Tuning an antibody against DsrH

The target is the bacterial sulfur relay protein DsrH: MILHHIQTSVMADNALSTCLRYIYPTDSILLSSDAVNCLLQTQWQQALADVKLFVLQDDVVARGLFDRLMIILASEAAGSFDIIDYSQFVEQSLLHDKVITW

The starting antibody Fv, numbered sequentially along each chain (H: heavy, L: light; target residues unprefixed): VH: QVQLLESGGKLVKPGGSLRLSCAASGFTLSDYAMIWIRQAPGKGLEWISYIRSSGDTIIYADSLMGRFTISRDNAKNSLYLQMNSLRTEDTAVYYCARDNRRYYSDDDHFRLLGHWGQGTLVTVSS VL: DIVMTQSPLSLPVTPGEPASISCRSSQSLNYRSYLHLLEWYLQKPGQSPQLLIYLGKYRFSGVPDRFSGSGSGTDFTLKISRVEAEDAGVYYCMQSLQAPPTFGGGTKVEIK

Here is the predicted structure of the unmutated complex.
Amino acid sequence: MILHHIQTSVMADNALSTCLRYIYPTDSILLSSDAVNCLLQTQWQQALADVKLFVLQDDVVARGLFDRLMIILASEAAGSFDIIDYSQFVEQSLLHDKVITW
Amino acid sequence: QVQLLESGGKLVKPGGSLRLSCAASGFTLSDYAMIWIRQAPGKGLEWISYIRSSGDTIIYADSLMGRFTISRDNAKNSLYLQMNSLRTEDTAVYYCARDNRRYYSDDDHFRLLGHWGQGTLVTVSS
Amino acid sequence: DIVMTQSPLSLPVTPGEPASISCRSSQSLNYRSYLHLLEWYLQKPGQSPQLLIYLGKYRFSGVPDRFSGSGSGTDFTLKISRVEAEDAGVYYCMQSLQAPPTFGGGTKVEIK
């Protein structure tokens, strides 16, 4: 059970798309930094719909995305995700066998 | 297209037992937390129990005193409530509901009960 | 358990006028600085409850913008800017901070 950490924009590199190609069903993804912006795009909402997904709260707030992501979270068109803080991130890192940063 | 349909409510004598069913369509029931909620005639809503999407964690309201059991059958896409040692105060409409959140890191927080069944009436009377 | 107290119990409203419903919790519902784990439901006559507002202030899909939620800590308010006939029913608040989730006693909105 691996926690995959994606920090870069989907416009900057292929980190997220490559991660999705190799991810196992028991794995999780954490979006932080500029990667949090991908959830504004329908194609990425759909690509992540079946993934256990975490999004780092401080990065969402810093980018002014919190209200938009709350609306997306309640939408039936998108998959679910959790907006988590630092202490929840630490907890998830300890619950997974390892963390891989892409 | 998401639908929940409760069934099995009827008149039962005190001390009796009854199993309620909730048939789900338009979604895979095991992907979501599912909840039973009841409403006594002329009264408010009372949370009863829920089963997490994992199926390994089942939580009951303390007021049930161990008399009710929530379960599900993934092959039939159905949720159940087994009610034992029924009392007159268990007379209510019983609703099943789905939490709209799918993958949770924190199953005890933030419930979005976006879909409810029509309810099934259980009457416990002599 | 967290106790949820609603007021008023009954609220007769003339169509087109505003309505305001109060919900108070026995404990703060604040979570992670930005979240208020409180929901509002409407049960219209003869119907199942329907979700209106989640996390204190966000409208659920399909809910008209005349509905708004506000508040923090222990005190929350649901407002209807101009009540319509279809808004009649019983409004419930629910806390989702602790298991078991608990509902307020309800506020019956009646159209005069």
């Amino acid at each position: 059970m691996i926690l995959h950490h994606i920090q870069t924009s989907v416009m900057a590199d292929n980190a997220l798309s490559t991660c999705l190609r190799y991810i196992y069903p028991t794995d999780s993804i954490l979006l932080s930094s500029d990667a949090v912006n991908c959830l504004l795009q329908t194609q990425w909402q759909q690509a992540l719909a079946d993934v256990k997904l975490f999004v780092l709260q401080d990065d969402v707030v810093a980018r002014g995305l919190f209200d938009r992501l709350m609306i997306i979270l309640a939408s039936e068109a998108a998959g679910s995700f959790d907006i988590i803080d630092y202490s929840q991130f630490v907890e998830q890192s300890l619950l997974h066998d390892k963390v891989i940063t892409w | 297209q998401v639908q929940l349909l409760e069934s099995g409510g009827k008149l039962v004598k005190p001390g009796g037992s009854l199993r309620l069913s909730c048939a789900a369509s338009g979604f895979t029931l095991s992907d979501y937390a599912m909840i039973w909620i009841r409403q006594a005639p002329g009264k408010g809503l009372e949370w009863i129990s829920y089963i997490r999407s994992s199926g390994d964690t089942i939580i009951y309201a303390d007021s049930l005193m161990g008399r009710f059991t929530i379960s599900r059958d993934n092959a039939k896409n159905s949720l159940y409530l087994q009610m034992n040692s029924l009392r007159t105060e268990d007379t209510a409409v019983y609703y099943c509901a789905r939490d709209n959140r799918r993958y949770y890191s924190d199953d005890d927080h933030f419930r979005l009960l976006g879909h409810w069944g029509q309810g099934t009436l259980v009457t416990v009377s002599s | 358990d967290i106790v949820m107290t609603q007021s008023p119990l009954s609220l007769p409203v003339t169509p087109g006028e505003p309505a305001s419903i109060s919900c108070r919790s026995s404990q703060s519902l604040n979570y992670r600085s930005y979240l208020h784990l409180l929901e509002w439901y409407l049960q219209k006559p003869g119907q199942s409850p329907q979700l209106l507002i989640y996390l204190g202030k966000y409208r659920f899909s399909g809910v008209p913008d005349r509905f708004s939620g506000s508040g923090s800590g222990t005190d929350f308010t649901l407002k209807i800017s101009r009540v319509e006939a279809e808004d009649a029913g019983v409004y419930y608040c629910m806390q989702s901070l602790q298991a078991p989730p608990t509902f307020g006693g309800g506020t019956k909105v009646e159209i005069k």

All structures and binding outcomes here are predictions, and none has been measured.

Problem: The starting antibody has no reliable pose, and so no contacts to go by. What does H:Tyr104His/H:Asp106Val/L:Arg32Asn do?

Solution: The calculation strongly favors it, and it becomes the parent. H:His104 rests against Lys52, H:Val106 against Phe54 and Gln92, and L:Asn32 hydrogen-bonds to Gln57. No single swap can take the credit.

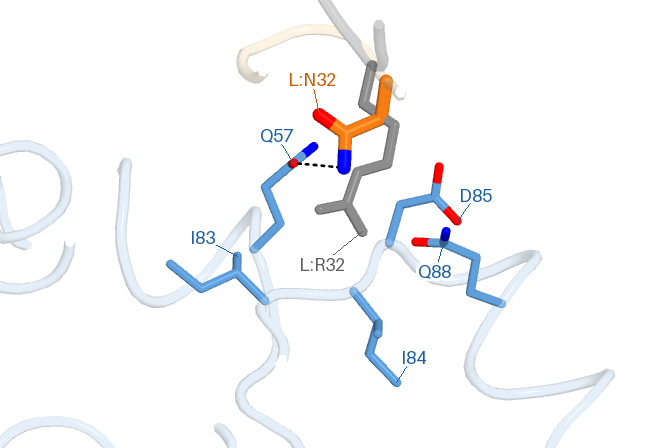
L:Arg32Asn near Gln57, Asp85 and Gln88, with the old side chain gray, the new one orange and target residues blue. Each close-up shows one of several predicted models, with close polar atoms joined by dashes; some don't hold up in repeat predictions, and the text doesn't count them.

Problem: In CDR-H3, H:Arg101 forms a salt bridge with Asp82 and a hydrogen bond with Ser80. How does H:Arg101Val fare?

Solution: Predicted affinity decreases sharply, and no dependable pose remains. Valine can make neither side-chain interaction, which suggests that the arginine anchors the loop.

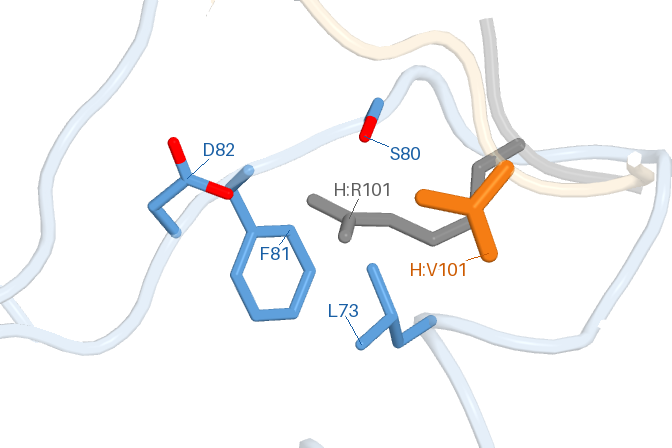
H:Arg101Val overlaid on the parent's pose, near Ser80 and Asp82.

Problem: Next door, H:Asn100 hydrogen-bonds to Glu76 and the Ala74 backbone. What happens with H:Asn100Leu?

Solution: The swap is computed to be favorable and is kept. Leucine only grazes those residues, while L:Tyr31 gains contact with Gln88. The local contacts hardly explain the gain; perhaps leucine seats the loop better.

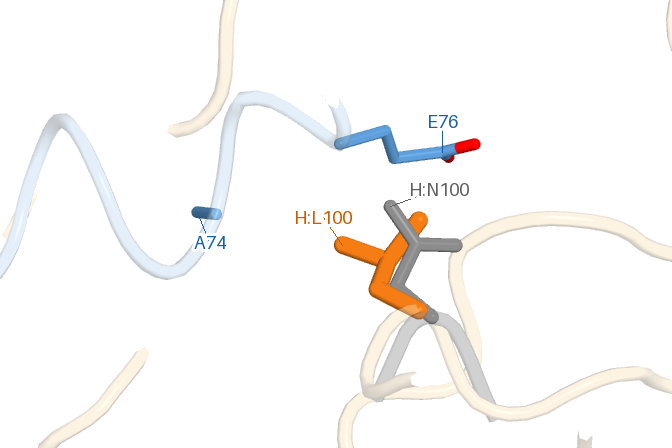
H:Asn100Leu beside Ala74 and Glu76.

Problem: L:Tyr34 in CDR-L1 lies against Gln57, Val61 and Phe66. L:Tyr58 in CDR-L2 touches Met70 and hydrogen-bonds to Asp67. What about L:Tyr34Gln/L:Tyr58Met?

Solution: This candidate is heavily disfavored by the calculation. The pose shifts, L:Gln34 finds no lasting partner, and L:Met58 ends up at Lys98 and Ile100. Removing both rings probably loosens the hold on the Phe66–Met70 helix.

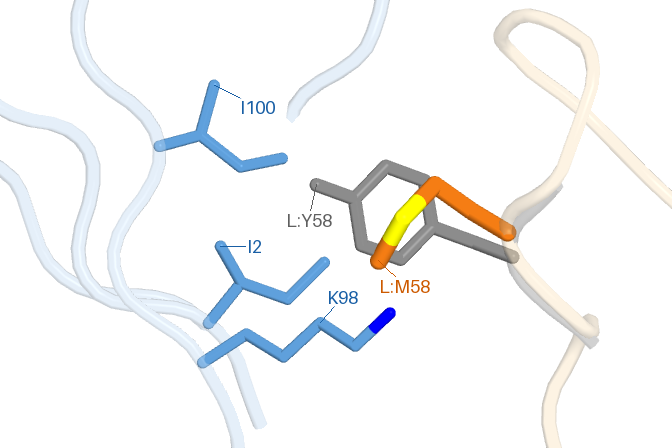
L:Tyr58Met near Lys98 and Ile100, with the parent overlaid on the new pose.

Problem: H:Leu100 skims Ala74 and Glu76, and H:His115 hydrogen-bonds to Glu76. How does H:Leu100His/H:His115Asn compare?

Solution: Predicted affinity decreases. H:His100 bonds to the Ala74 backbone, but H:Asn115 scarcely reaches Glu76. The lost bond may matter more than the new one, though either swap could be responsible.

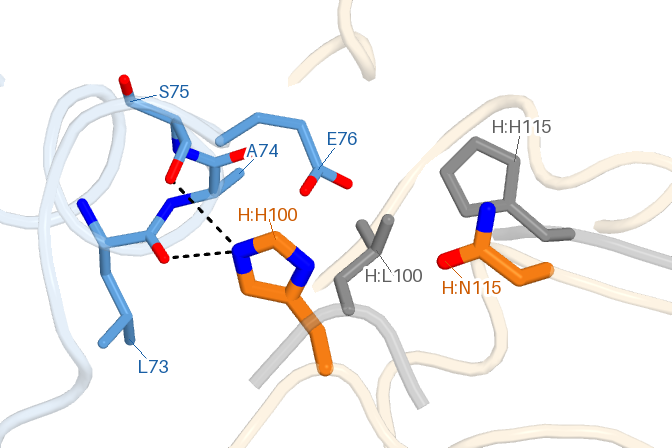
H:Leu100His/H:His115Asn around Ala74 and Glu76.

Problem: H:Ser105 brushes Lys52 and Asp82, H:Val106 touches Phe54 and bonds through its backbone to Asp82, and L:Tyr34 covers Gln57, Val61 and Phe66. What comes of H:Ser105Asn/H:Val106Arg/L:Tyr34Ile?

Solution: Predicted affinity is essentially unchanged, so the parent stays. H:Asn105 bonds to the Pro25 backbone, H:Arg106 bonds to Ser28 and touches Met1 and Lys52, and L:Ile34 retains Gln57 and Phe66. The new contacts may merely offset the old.

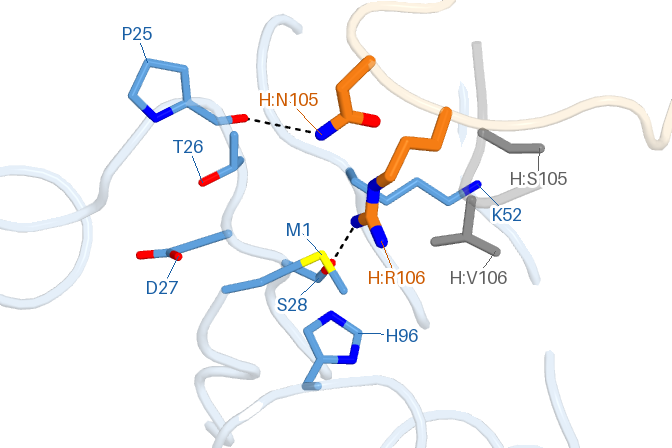
H:Ser105Asn/H:Val106Arg near Pro25, Ser28 and Lys52, with the parent overlaid on the new pose.

Problem: L:Asn32 hydrogen-bonds to Gln57, and L:Leu55 in CDR-L2 just reaches Met70. What is the effect of L:Asn32Thr/L:Leu55Ile?

Solution: The calculation favors the pair, making it the parent. L:Thr32 keeps the bond and nestles against Gln57 and Asp85, while L:Ile55 settles onto Met70. L:Ser33 also bonds to Gln57, L:Leu35 meets Ile83, and L:Tyr58 meets Phe66. A snugger light-chain fit is the likely reason.

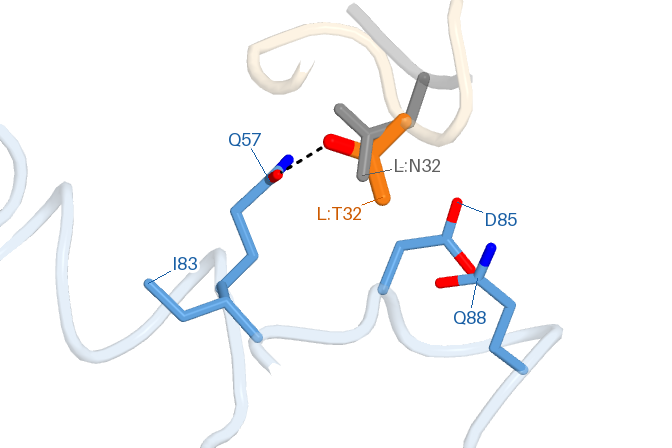
L:Asn32Thr near Gln57 and Asp85.

Problem: H:Leu100 contacts Ala74, H:His104 contacts Asp50, and L:Thr32 sits at Gln57 and Asp85. Where does H:Leu100Arg/H:His104Tyr/L:Thr32Arg lead?

Solution: It is computed to be very unfavorable. H:Arg100 pairs with Asp82, H:Tyr104 bonds to Asp82 and Glu91, and L:Arg32 to Gln57, Ile83 and Gln88. But the pose moves, breaking the H:Arg102 salt bridge with Asp50 and the L:Tyr31 backbone bond to Gln88. The larger side chains seem to displace better interactions.

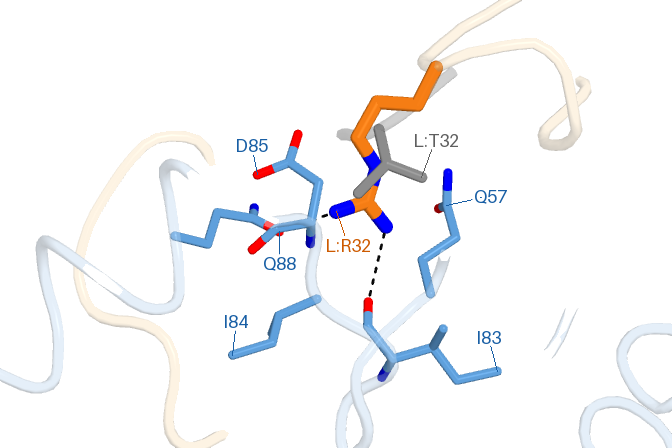
L:Thr32Arg near Gln57, Ile83 and Gln88.

Problem: L:Ile55 rests on Met70. What does L:Ile55Trp change?

Solution: Predicted affinity decreases. Tryptophan reaches Leu73 as well as Met70, but L:Ser33 loses Gln57, L:Leu35 loses Ile83, and H:Leu100 loses Ala74. The bulky ring probably pushes its neighbors off the surface.

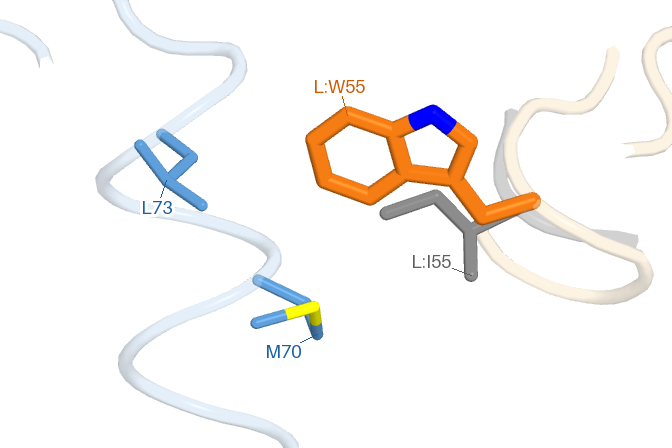
L:Ile55Trp beside Met70 and Leu73.

Problem: H:Leu100 leans on Ala74. How does its isomer do, in H:Leu100Ile?

Solution: The calculation has no real preference, and leucine stays. Isoleucine touches Ala74 too, so branching appears to matter little here.

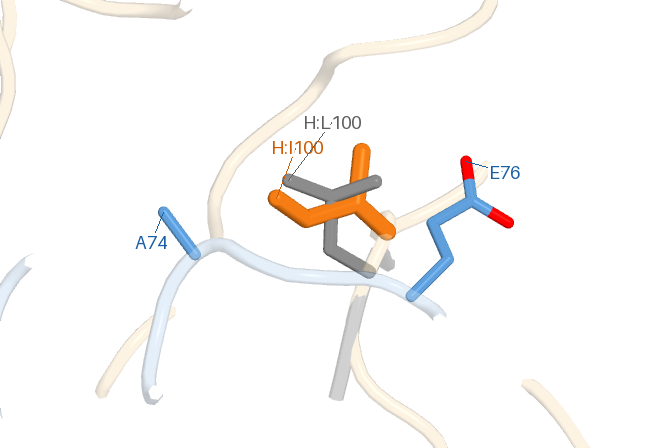
H:Leu100Ile near Ala74 and Glu76.

Problem: H:Tyr103 lies on Ser80 and Asp82, and L:Tyr34 on Gln57, Val61 and Phe66. What follows from H:Tyr103Lys/L:Tyr34Leu?

Solution: Predicted affinity increases, and both swaps carry forward. H:Lys103 only grazes Asp50 and Ser80, while L:Leu34 holds Gln57 and Phe66. Lysine may suit the acidic surroundings and leucine may supply enough nonpolar surface, but the contacts give no clear explanation.

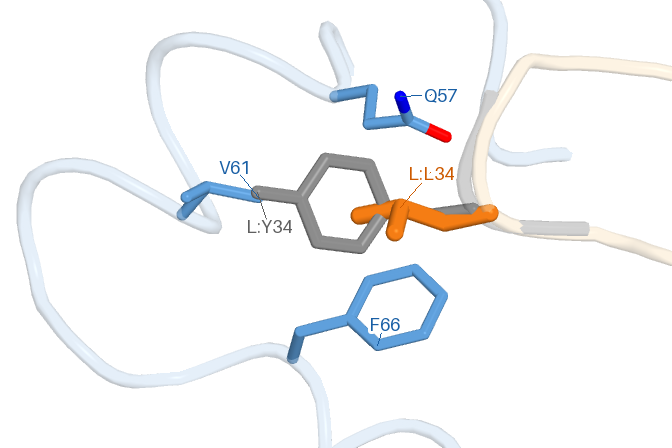
L:Tyr34Leu near Gln57, Val61 and Phe66.

Problem: H:Leu100 touches Ala74 and Glu76, while L:Thr32 bonds to Gln57 and touches Ile84 and Asp85. How does H:Leu100Arg/L:Thr32His turn out?

Solution: The calculation strongly disfavors it. H:Arg100 moves to Leu73, and L:His32 bonds to Gln57, Asp85 and Gln88. H:Arg101 gives up the Phe81 backbone and pairs with Asp50, which H:Arg102 loses. Another arginine may upset this loop, though it is never tested apart from a swap at L:32.

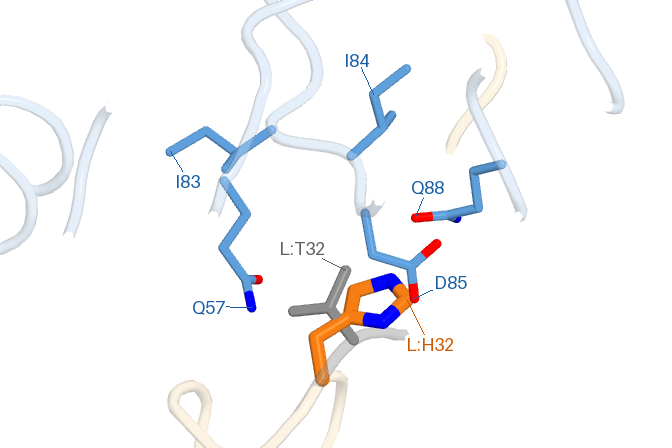
L:Thr32His near Gln57, Asp85 and Gln88.

Problem: L:Leu35 contacts Phe66, Met70 and Ile83, and L:Phe60 contacts Ala74. What does L:Leu35Ile/L:Phe60Leu bring?

Solution: Predicted affinity holds about level, and the parent stands. L:Ile35 keeps Phe66 and Ile83, L:Leu60 just skims Ala74, and L:Thr32 gains contact with Gln57. Both swaps preserve nonpolar character, which may be enough.

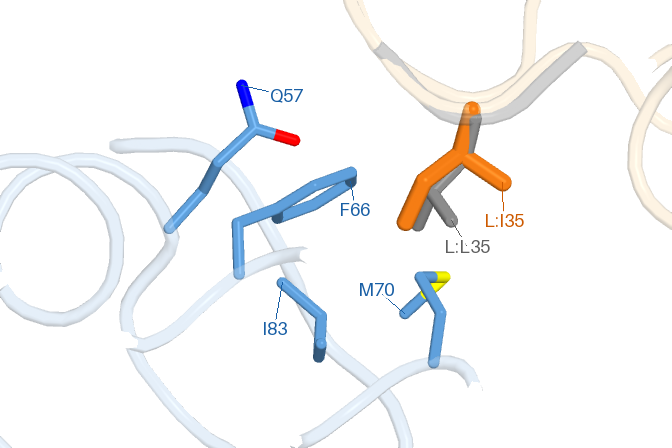
L:Leu35Ile near Phe66, Met70 and Ile83.

Problem: Framework residue L:Tyr54 covers Met70 and Ala74 and bonds to the Met70 backbone, with L:Ile55 also on Met70. What about L:Tyr54Glu/L:Ile55Thr?

Solution: Predicted affinity decreases steeply. L:Glu54 bonds to the Ala74 backbone and L:Thr55 still touches Met70, but H:Val106 loses its packing against Asp82. Smaller, more polar side chains likely cover this greasy helix face poorly.

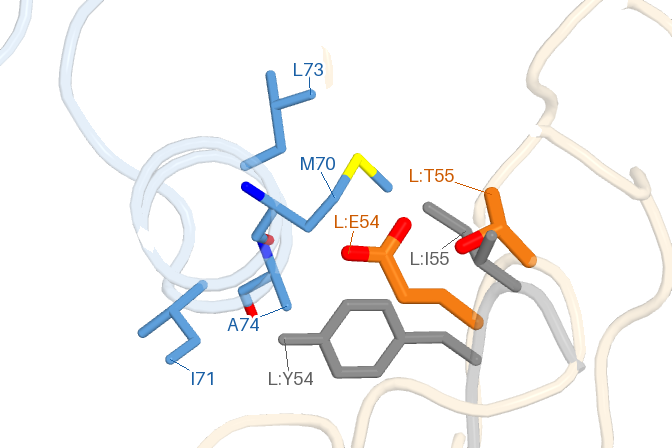
L:Tyr54Glu/L:Ile55Thr near Met70 and Ala74.

Problem: H:His109 brushes Asp82, L:Tyr31 lies against Gln88 and bonds to it through its backbone, and L:Leu34 contacts Gln57 and Phe66. How does H:His109Asn/L:Tyr31Val/L:Leu34Val fare?

Solution: It is computed to be highly unfavorable, with no trustworthy pose. Shortening the CDR-L1 side chains may weaken that loop's hold, but the three effects cannot be separated.

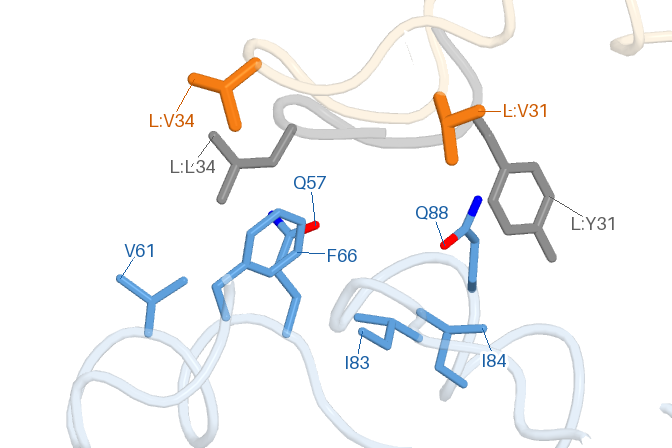
L:Tyr31Val/L:Leu34Val overlaid on the parent's pose, near Gln57, Phe66 and Gln88.

Problem: H:Leu100 touches Ala74 and Glu76, H:Arg102 pairs with Asp50 and bonds through its backbone to Ser80, and L:Tyr31 holds Gln88. What happens with H:Leu100His/H:Arg102Ser/L:Tyr31Leu?

Solution: This candidate is strongly disfavored by the calculation and yields no reliable pose. Serine cannot form the salt bridge, a plausible cause, though the other swaps may contribute.

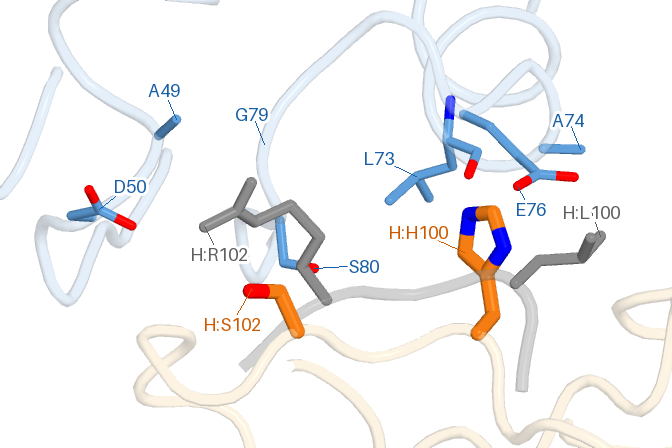
H:Leu100His/H:Arg102Ser overlaid on the parent's pose, near Asp50, Ala74 and Ser80.

Problem: H:Lys103 grazes Asp50 and Ser80, and L:Tyr31 sits against Gln88. What does H:Lys103Trp/L:Tyr31Thr do?

Solution: Predicted affinity decreases greatly. H:Trp103 lands on Asp50, H:His104 loses that residue, and H:Arg101 loses its bond to Phe81. L:Thr31 makes no stable contact. Crowding in CDR-H3 and the missing tyrosine ring could both be involved.

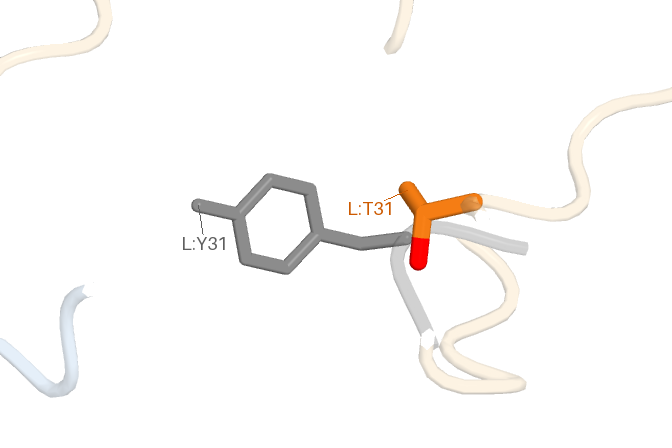
L:Tyr31Thr, with the parent overlaid on the new pose and no target residue close enough to draw.

The best design overall is the candidate that added H:Tyr103Lys/L:Tyr34Leu. Relative to the start, it carries H:Asn100Leu/H:Tyr103Lys/H:Tyr104His/H:Asp106Val/L:Arg32Thr/L:Tyr34Leu/L:Leu55Ile. Its predicted affinity is far higher, and its interface is modelled with confidence.

Its sequence: VH: QVQLLESGGKLVKPGGSLRLSCAASGFTLSDYAMIWIRQAPGKGLEWISYIRSSGDTIIYADSLMGRFTISRDNAKNSLYLQMNSLRTEDTAVYYCARDLRRKHSVDDHFRLLGHWGQGTLVTVSS VL: DIVMTQSPLSLPVTPGEPASISCRSSQSLNYTSLLHLLEWYLQKPGQSPQLLIYIGKYRFSGVPDRFSGSGSGTDFTLKISRVEAEDAGVYYCMQSLQAPPTFGGGTKVEIK

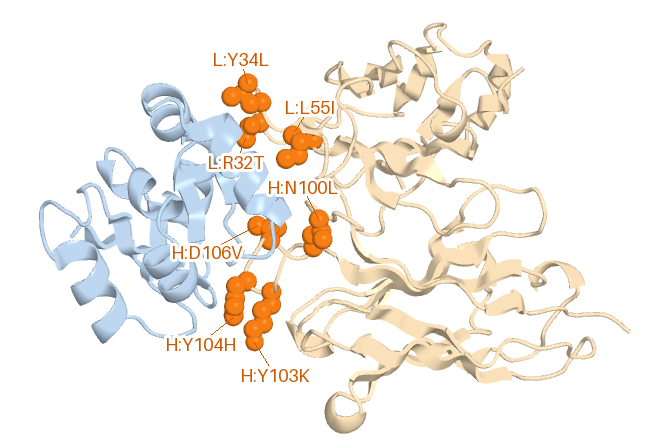
The final complex, with the target pale blue, the binder pale orange and side chains that differ from the start as orange spheres.

Against DsrH, the predictions favor a heavy chain that meets the acidic residues with positive charges and hydrogen bonds. H:Arg101 pairs with Asp82 and has the most direct support. H:Arg102 and H:His104 engage Asp50, and H:Arg98 and H:His115 engage Glu76. Among them, H:100 does best as leucine or isoleucine beside Ala74.

On the light chain, the predictions favor nonpolar cover for Phe66, Met70, Ala74 and Ile83: medium aliphatic side chains at L:34, L:35 and L:55, and tyrosines at L:54 and L:58, which add hydrogen bonds. Small polar residues at L:32 and L:33 suit Gln57, and L:Tyr31 suits Gln88.

The calculation disfavors removing the arginine at H:101 or putting tryptophan at L:55. It also disfavors every candidate that puts arginine or histidine at H:100, enlarges L:Thr32, or replaces L:Tyr31, L:Tyr54 or L:Tyr58, although those swaps always come with others. New contacts tend not to pay when they displace the ones holding the pose.